A protein surface that mixes arginine and lysine with nonpolar side chains poses a problem of compensation: a binder must cover the greasy parts while replacing the water it strips from the charges. The target here, an HTH arsR-type domain-containing protein, presented such a surface to a 94-residue minibinder.

Target sequence: MTILIENMEVAQIAEVLGDGNSRKILVAVHRKSKTASELASSLGIPIAVCYRRIKLLRNLALIQREEQVLTQNGKRRWAYISNIHRIDMEFREGEMFLSYMLRSGYSTGAEEARL

Starting binder sequence: NEIKNYTPEEYKEVLEKIRKKLVPVVKRIFERVKKSGKYDRDKVDIQFHKAMVKLMKEYGLDPADEAEDAFFENDDLLDAEEEIFLKAVAEANQ

Predicted complex (target, then binder):
């Protein structure tokens, strides 16, 4: 049974997938969790930008906090891992469809033509 | 500036003072966005981060560690900053 999610969340997911930095982060944390500092260094993205994208992706449940790691100064930092199993986008007959399945168990189909 | 040791209560007061001083910074950043006609969220985030680091140093906080603990890893502060930015955008569009 597909659980319907409000069109607002689907629109936000589509917007995020249009953002190059968000896509780079999602790919980078697909198999192994990484801290924001690791993502900034490896992707060449300013750390403030990484944190803003991480916050947005967390709010949409597309990534999640997996573990805390310690810095040399003993501070704790979260490492983030993708929560995406699958995302599909289709454009058919003048309509845009987005469906997604999270590793946490939800999948949804939605029709969306909005920006 | 020297790193200062705050009690937990003093630390909360310092963070709140820094947050309050960041409000006019967000408004100035948005005024530049409105004037240019271009919104680049990455540039906005970088400008905001620089102001936050400067304020942390003024209050004796270590920006390298404190920025991640106090602001970036604190969901309530990130949400509050986003609210301030959204308010500034709404005012500009009146």
């Amino acid at each position: 049974m597909t659980i319907l999610i409000e069109n607002m969340e689907v629109a936000q997911i589509a917007e995020v997938l249009g953002d190059g930095n968000s896509r780079k982060i999602l790919v980078a944390v697909h198999r192994k969790s990484k801290t924001a500092s690791e993502l900034a260094s490896s992707l060449g993205i300013p750390i403030a930008v990484c944190y803003r994208r991480i916050k947005l992706l967390r709010n949409l449940a597309l990534i999640q906090r997996e573990e805390q790691v310690l810095t040399q100064n003993g501070k704790r930092r979260w490492a983030y891992i993708s929560n995406i199993h699958r995302i599909d986008m289709e454009f058919r007959e003048g309509e845009m469809f987005l469906s997604y399945m999270l590793r946490s168990g939800y999948s949804t189909g939605a029709e969306e033509a909005r920006l | 500036n020297e790193i200062k040791n705050y009690t937990p209560e003093e630390y909360k007061e310092v963070l709140e003072k820094i947050r309050k001083k960041l409000v006019p910074v967000v408004k100035r950043i948005f005024e530049r966005v409105k004037k240019s006609g271009k919104y680049d969220r990455d540039k906005v985030d970088i400008q905001f981060h620089k102001a936050m680091v400067k304020l942390m140093k003024e209050y004796g906080l270590d920006p390298a560690d404190e920025a991640e603990d106090a602001f970036f890893e604190n969901d309530d502060l990130l949400d509050a900053e986003e609210e301030i930015f959204l308010k500034a955008v709404a005012e500009a569009n009146q």

Nothing was measured at the bench; all structures and changes in binding were computed. Each mutant was built from, and compared with, the best design up to that point, called the parent.

The first substitution, E68R, reversed a charge in the binder's third helix. The starting design had no reliable placement on the target, so Glu68 had no assignable partners. The mutant was predicted to bind worse and was discarded. It too lacked a settled pose; an extra positive charge may have suited this basic surface poorly.

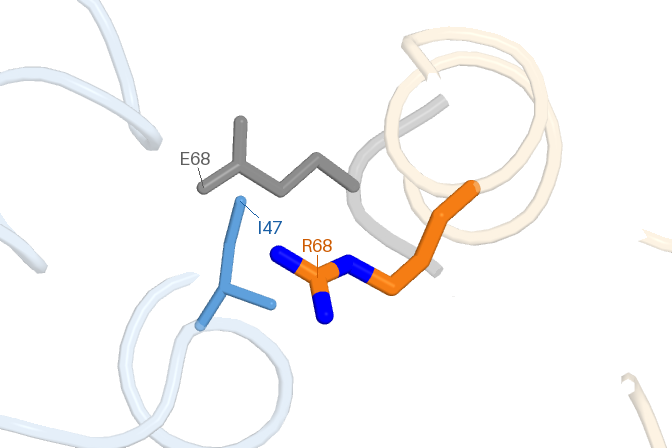
E68R near target Ile47, with the old side chain gray, the new one orange and target residues blue. Only one of the repeated predictions is pictured each time, with dashes for its possible hydrogen bonds; the text counts only contacts that most of the models share.

F72Y and F85Y added hydroxyl groups to two rings in the same helix, neither with known contacts. Computed binding went up, and this mutant became the parent. A defined pose emerged, with Tyr72 against target Ala48 and Tyr51, while Tyr85 found no lasting partner. Position 72 was the more obvious contributor, but the substitutions were not separated here.

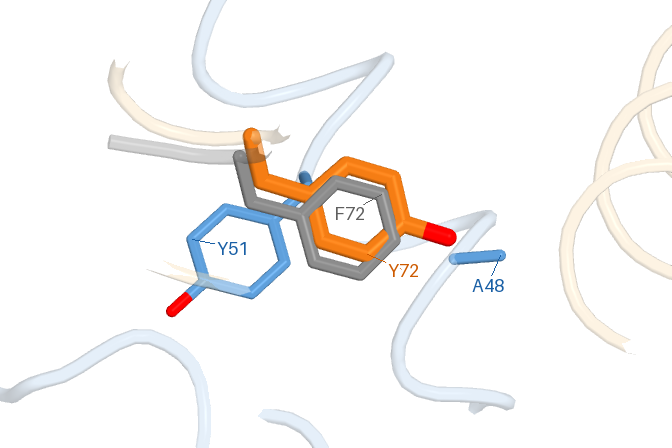
F72Y beside target Ala48 and Tyr51.

In this parent, Glu68 packed against target Tyr51 and Arg77, hydrogen-bonding to the first and forming a salt bridge with the second. With E68F, predicted affinity was lower, and the parent was retained. The pose became uncertain, plausibly because a phenyl ring could make neither polar interaction.

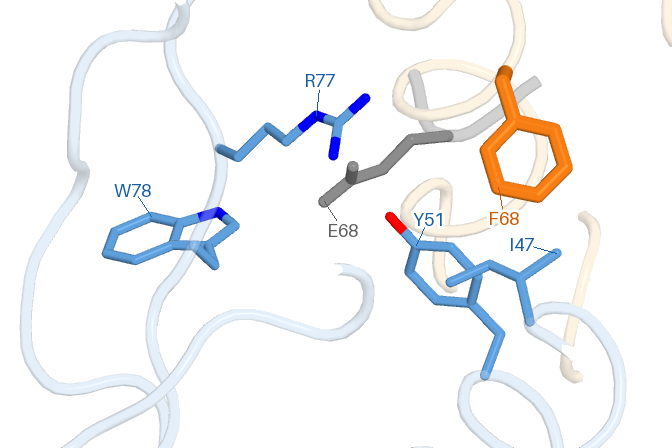
E68F among target Ile47, Tyr51, Arg77 and Trp78.

D75S shortened and neutralized a binder side chain that formed salt bridges with target Lys55 and Arg58. The mutant was superior by the score and replaced the parent. Ser75 made no persistent contact, so the contacts did not explain the gain.

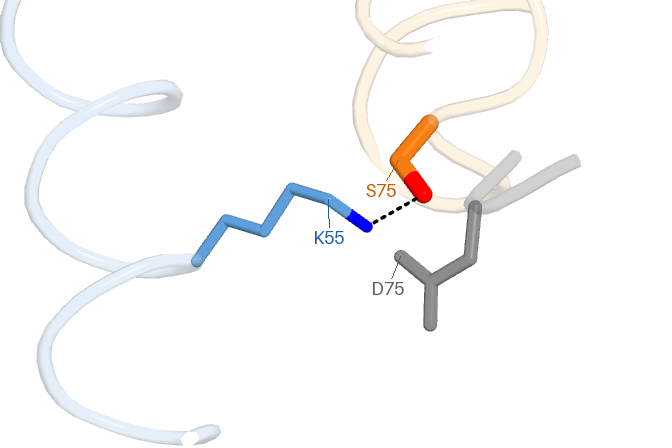
D75S beside target Lys55.

Asp42, in the binder's second helix, lay against target Val49 and paired with Arg53. D42N kept its shape but removed its charge. Computed binding went down sharply, and the substitution was dropped. No dependable pose remained, suggesting that this particular parent relied on the salt bridge.

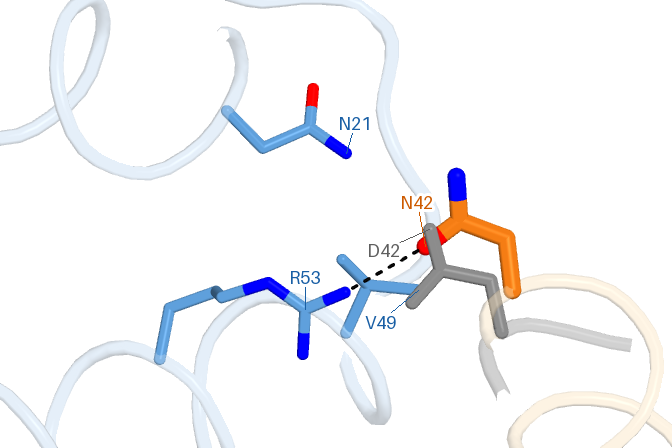
D42N near target Asn21, Val49 and Arg53.

Next, D65A, E73R and L78V were combined in the third helix. Asp65 had touched target Asn73, Lys75 and Arg77; Glu73 had contacted target Tyr51 and Arg77; and Leu78 had rested on target Tyr51 and Arg52. The mutant was predicted to bind far worse and was rejected. Its placement was unresolved. Removing acids and adding an arginine probably weakened electrostatic attraction, although no single substitution could be blamed.

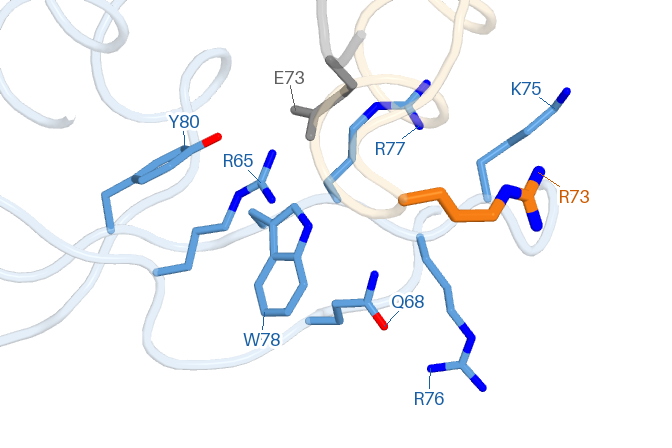
E73R with target residues including Arg65, Lys75, Arg77 and Tyr80.

D42N returned with D45E and L78F, altering the binder's contacts with target Val49 and Arg53, its salt bridge from Asp45 to target Arg52, and the packing of Leu78. Predicted affinity was much lower, so the parent stood. The pose again lost definition. D42N alone had done comparable damage, leaving the other two substitutions unjudged.

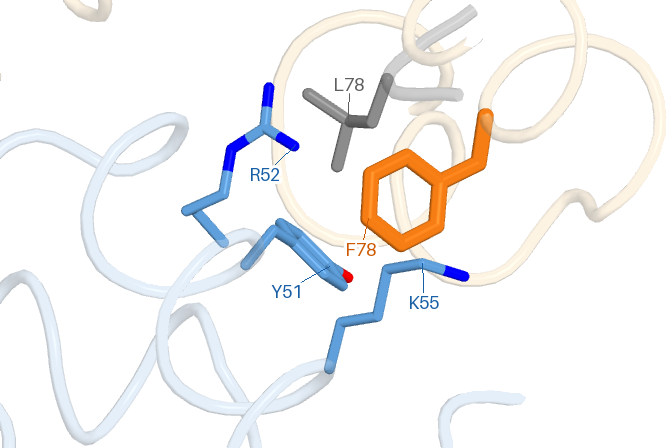
L78F near target Tyr51, Arg52 and Lys55.

N5D, in a loop, accompanied N74L and A80E in the third helix. None of the old residues had a stable target contact. The mutant was far superior by the score, and all three substitutions were carried forward. The new residues also stayed clear of the target, but the pose shifted. Binder Asp42 gained a salt bridge to target Arg52, Asp45 settled against target Ala48 and Arg52, and Glu68 let go of target Ser37 and Arg77. Greater negative charge, or leucine's stronger preference for a helix, might have acted indirectly.

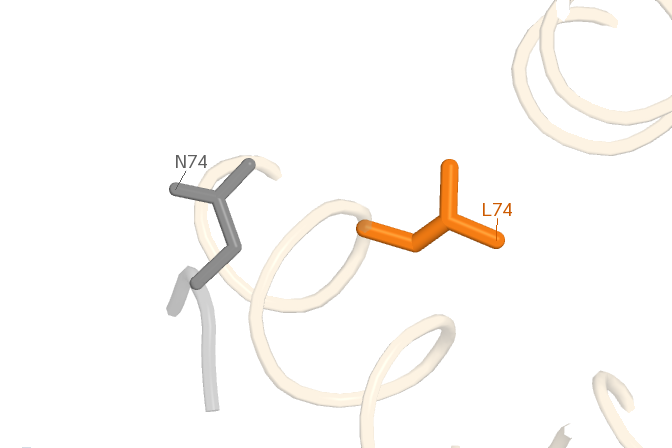
N74L, with no target residue close enough to be drawn.

E13A and K35A, at noncontacting positions in the first helix, were joined by Y72F. Binder Tyr72 now packed against target Tyr51, Ile54 and Lys55, with a backbone hydrogen bond to Lys55 and another hydrogen bond to Tyr80. Computed binding was essentially unchanged, and the parent stayed. The alanines made no contact, and Phe72 kept everything except the bond to Tyr80.

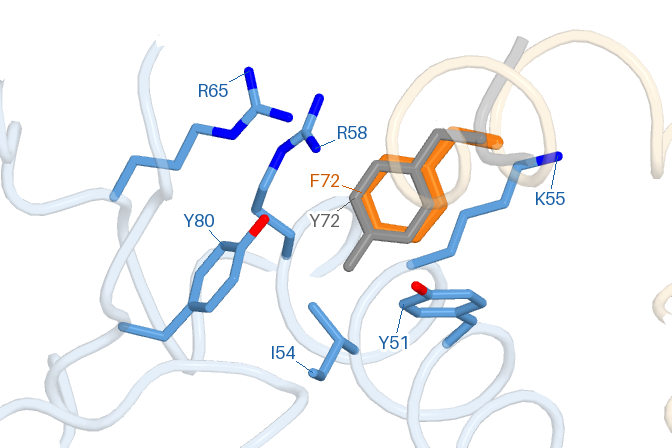
Y72F amid target residues including Tyr51, Ile54, Lys55 and Tyr80.

Y72F was then made alone, deleting just the hydroxyl from that same contact. The mutant was predicted to bind about as well and was not adopted. The ring packed as before without bonding to target Tyr80, while target Arg52 exchanged binder Asp42 for Asp79 as a partner. In this pose, the hydroxyl appeared dispensable.

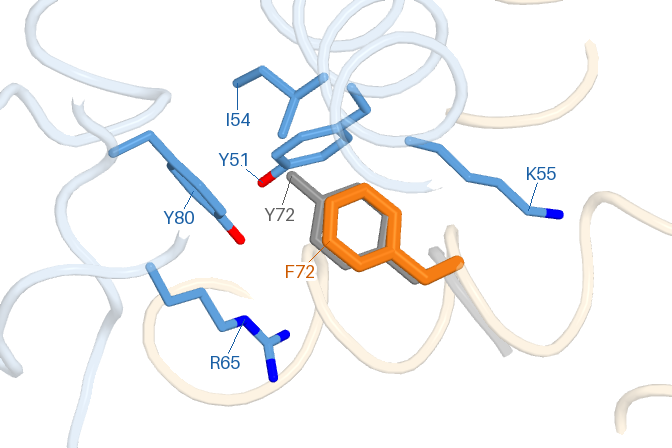
Y72F with target Tyr51, Ile54, Lys55, Arg65 and Tyr80.

E66Y placed an aromatic ring at a third-helix position that had no steady partner. Predicted affinity held level, leaving the parent in place. Tyr66 packed on and hydrogen-bonded to target Lys75, but contact with a flexible lysine may have been worth little.

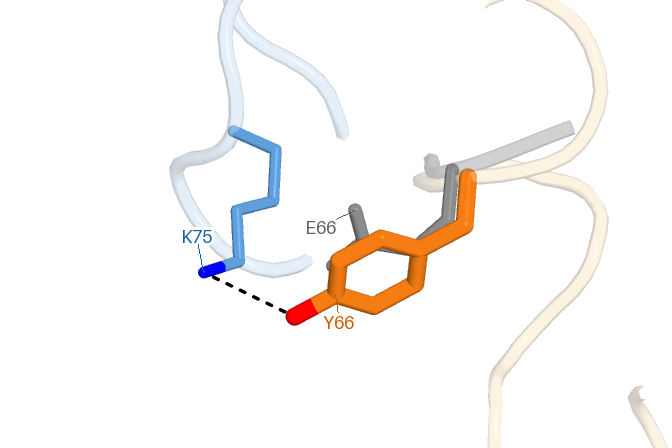
E66Y beside target Lys75.

Another mutant paired Y72F, at the ring lying on target Tyr51, Ile54 and Lys55, with A88E, at a noncontacting position farther along the helix. It was equivalent by the score and was set aside. Phe72 preserved the packing and Glu88 found no partner, so extra negative charge was not automatically rewarded.

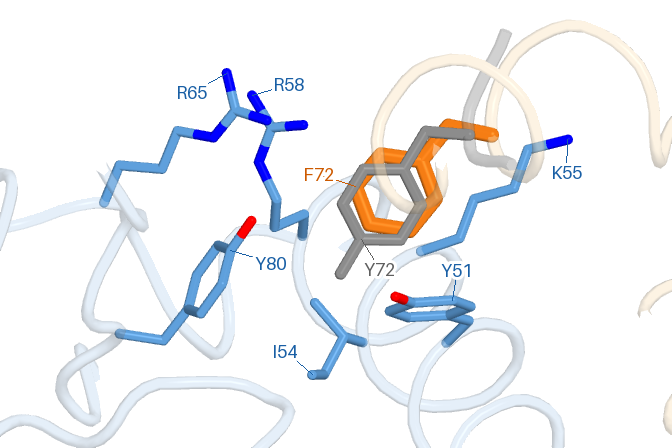
Y72F near target Tyr51, Ile54, Lys55, Arg58, Arg65 and Tyr80.

D42Y replaced the binder aspartate that now touched target Val49 and bridged Arg52 and Arg53. Computed binding scarcely moved, and Asp42 was kept. Tyr42 stayed on Val49 and hydrogen-bonded to target Asp19 and Asn21, while binder Arg41 and Asp65 gained salt bridges to target Glu15 and Arg77, respectively. These contacts may have offset the lost charge, or this parent may have needed it less than the one in which asparagine was tried.

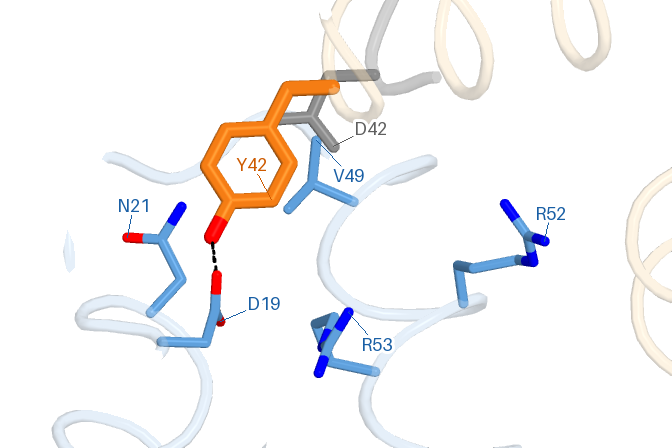
D42Y among target Asp19, Asn21, Val49, Arg52 and Arg53.

D62V, E68L and D79E followed together. Asp62, in a loop, had grazed target Asn73; Glu68 had packed on target Tyr51 and hydrogen-bonded to Tyr80; and Asp79 had paired with target Lys55. The mutant was greatly inferior by the score and was abandoned. Val62 made no contact, Glu79 kept the salt bridge, and Leu68 touched both tyrosines without a hydrogen bond. The binder's second helix also lost contacts with target Ala48 and Arg52. Given the earlier results at position 68, losing that glutamate was a likely but unproven cause.

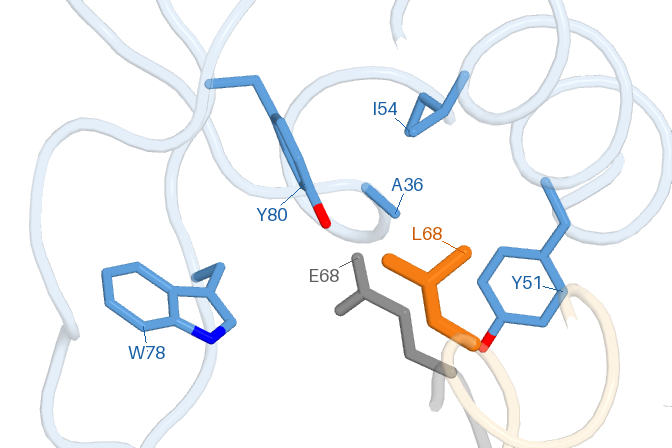
E68L with target Ala36, Tyr51, Ile54, Trp78 and Tyr80.

D62L, Y72F and S75A removed the aspartate grazing target Asn73, the hydroxyl of the tyrosine bonded to target Tyr80, and the serine now hydrogen-bonded to target Lys55. Predicted affinity was about the same, and none was retained. Leu62 had no partner, Phe72 extended its packing to Tyr80, and Ala75 lay against Lys55. Nonpolar contact apparently sufficed at positions 72 and 75.

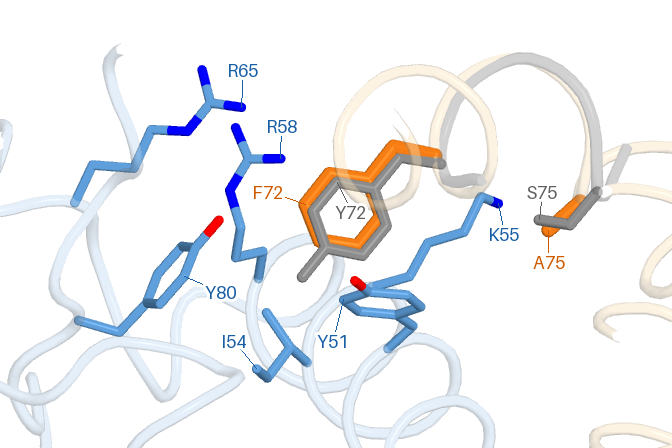
Y72F and S75A near target residues including Tyr51, Ile54, Lys55 and Tyr80.

D45V and H49F, in the second helix, came with E66N. Asp45 had packed on target Ala48 and paired with Arg52, His49 had covered target Ile47, Ala48 and Tyr51, and Glu66 had been free. The mutant was predicted to bind much like the parent, which remained. Val45 added packing on target Val49, Phe49 kept the histidine's neighbors, and Asn66 touched nothing steadily. Target Arg52 lost its bridges to Asp42 and Asp45 but engaged binder Tyr39 and Asp79, which perhaps compensated.

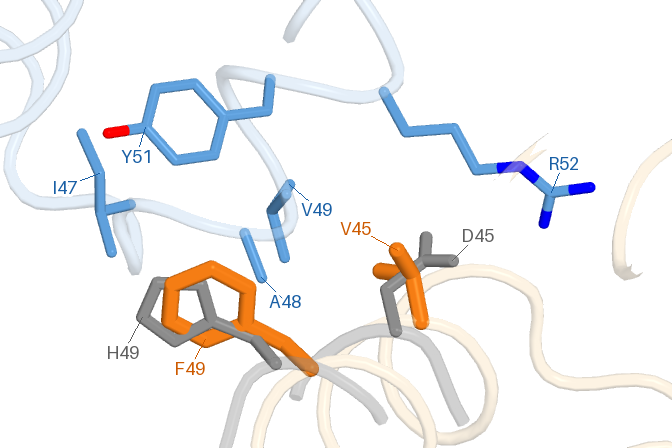
H49F and D45V against target Ile47, Ala48, Val49, Tyr51 and Arg52.

D76W put a bulky ring in place of a binder aspartate paired with target Lys55. Computed binding showed no real change, and the parent was kept. Trp76 only brushed the lysine, and binder Tyr72 traded target Tyr51 for Arg58 and Asn59. With Asp79 also available to Lys55, the lost bridge may have been redundant.

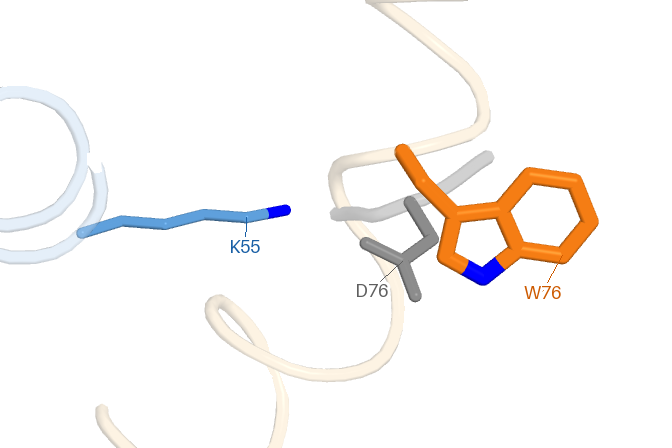
D76W beside target Lys55.

E2P altered a noncontacting loop residue near the binder's amino terminus. The mutant matched the parent by the score and was not taken up. Pro2 likewise made no contact, consistent with the lack of effect.

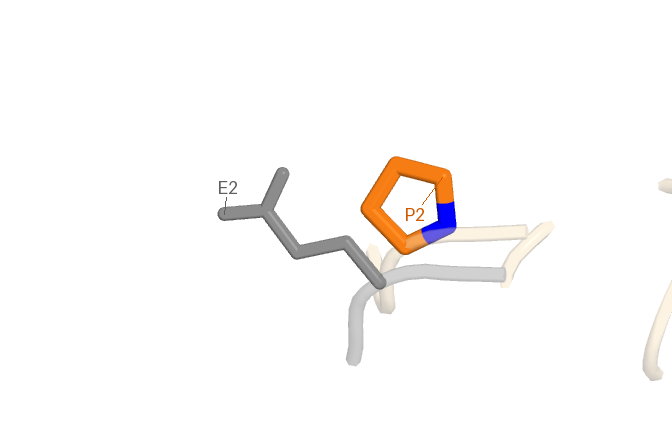
E2P, with no target residue near enough to be drawn.

The best design therefore carried N5D, F72Y, N74L, D75S, A80E and F85Y. It had a confidently modelled interface and was predicted to bind far better than the start.

Final binder sequence: NEIKDYTPEEYKEVLEKIRKKLVPVVKRIFERVKKSGKYDRDKVDIQFHKAMVKLMKEYGLDPADEAEDAFYELSDLLDEEEEIYLKAVAEANQ

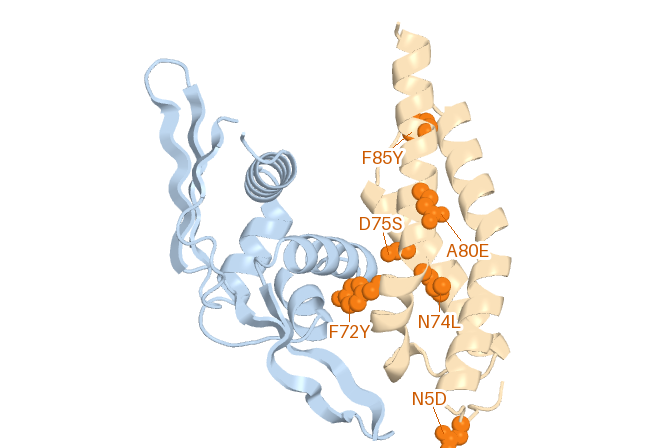
The final complex, with the target pale blue, the binder pale orange and side chains that differ from the start as orange spheres.

For this target, the predictions favored a nonpolar center bordered by acids. Binder Ile46, His49, Phe71 and Tyr72 covered the patch running from target Pro46 to Lys55, although positions 46 and 71 were never varied. Either phenylalanine or tyrosine served at 72 in the final pose, and small side chains suited 75. Around them, binder Asp42 and Asp45 met target Arg52, Asp42 also reached Arg53, Asp69 met target Arg65, and Asp76 and Asp79 met target Lys55. Several of these acids could be replaced when other partners were available. Glutamate was preferred at binder position 68, beside target Tyr51 and Tyr80, since every mutant lacking it scored lower. The predictions argued against arginine or nonpolar residues there and, at least in the earlier pose, against asparagine at 42 or losing several third-helix acids at once.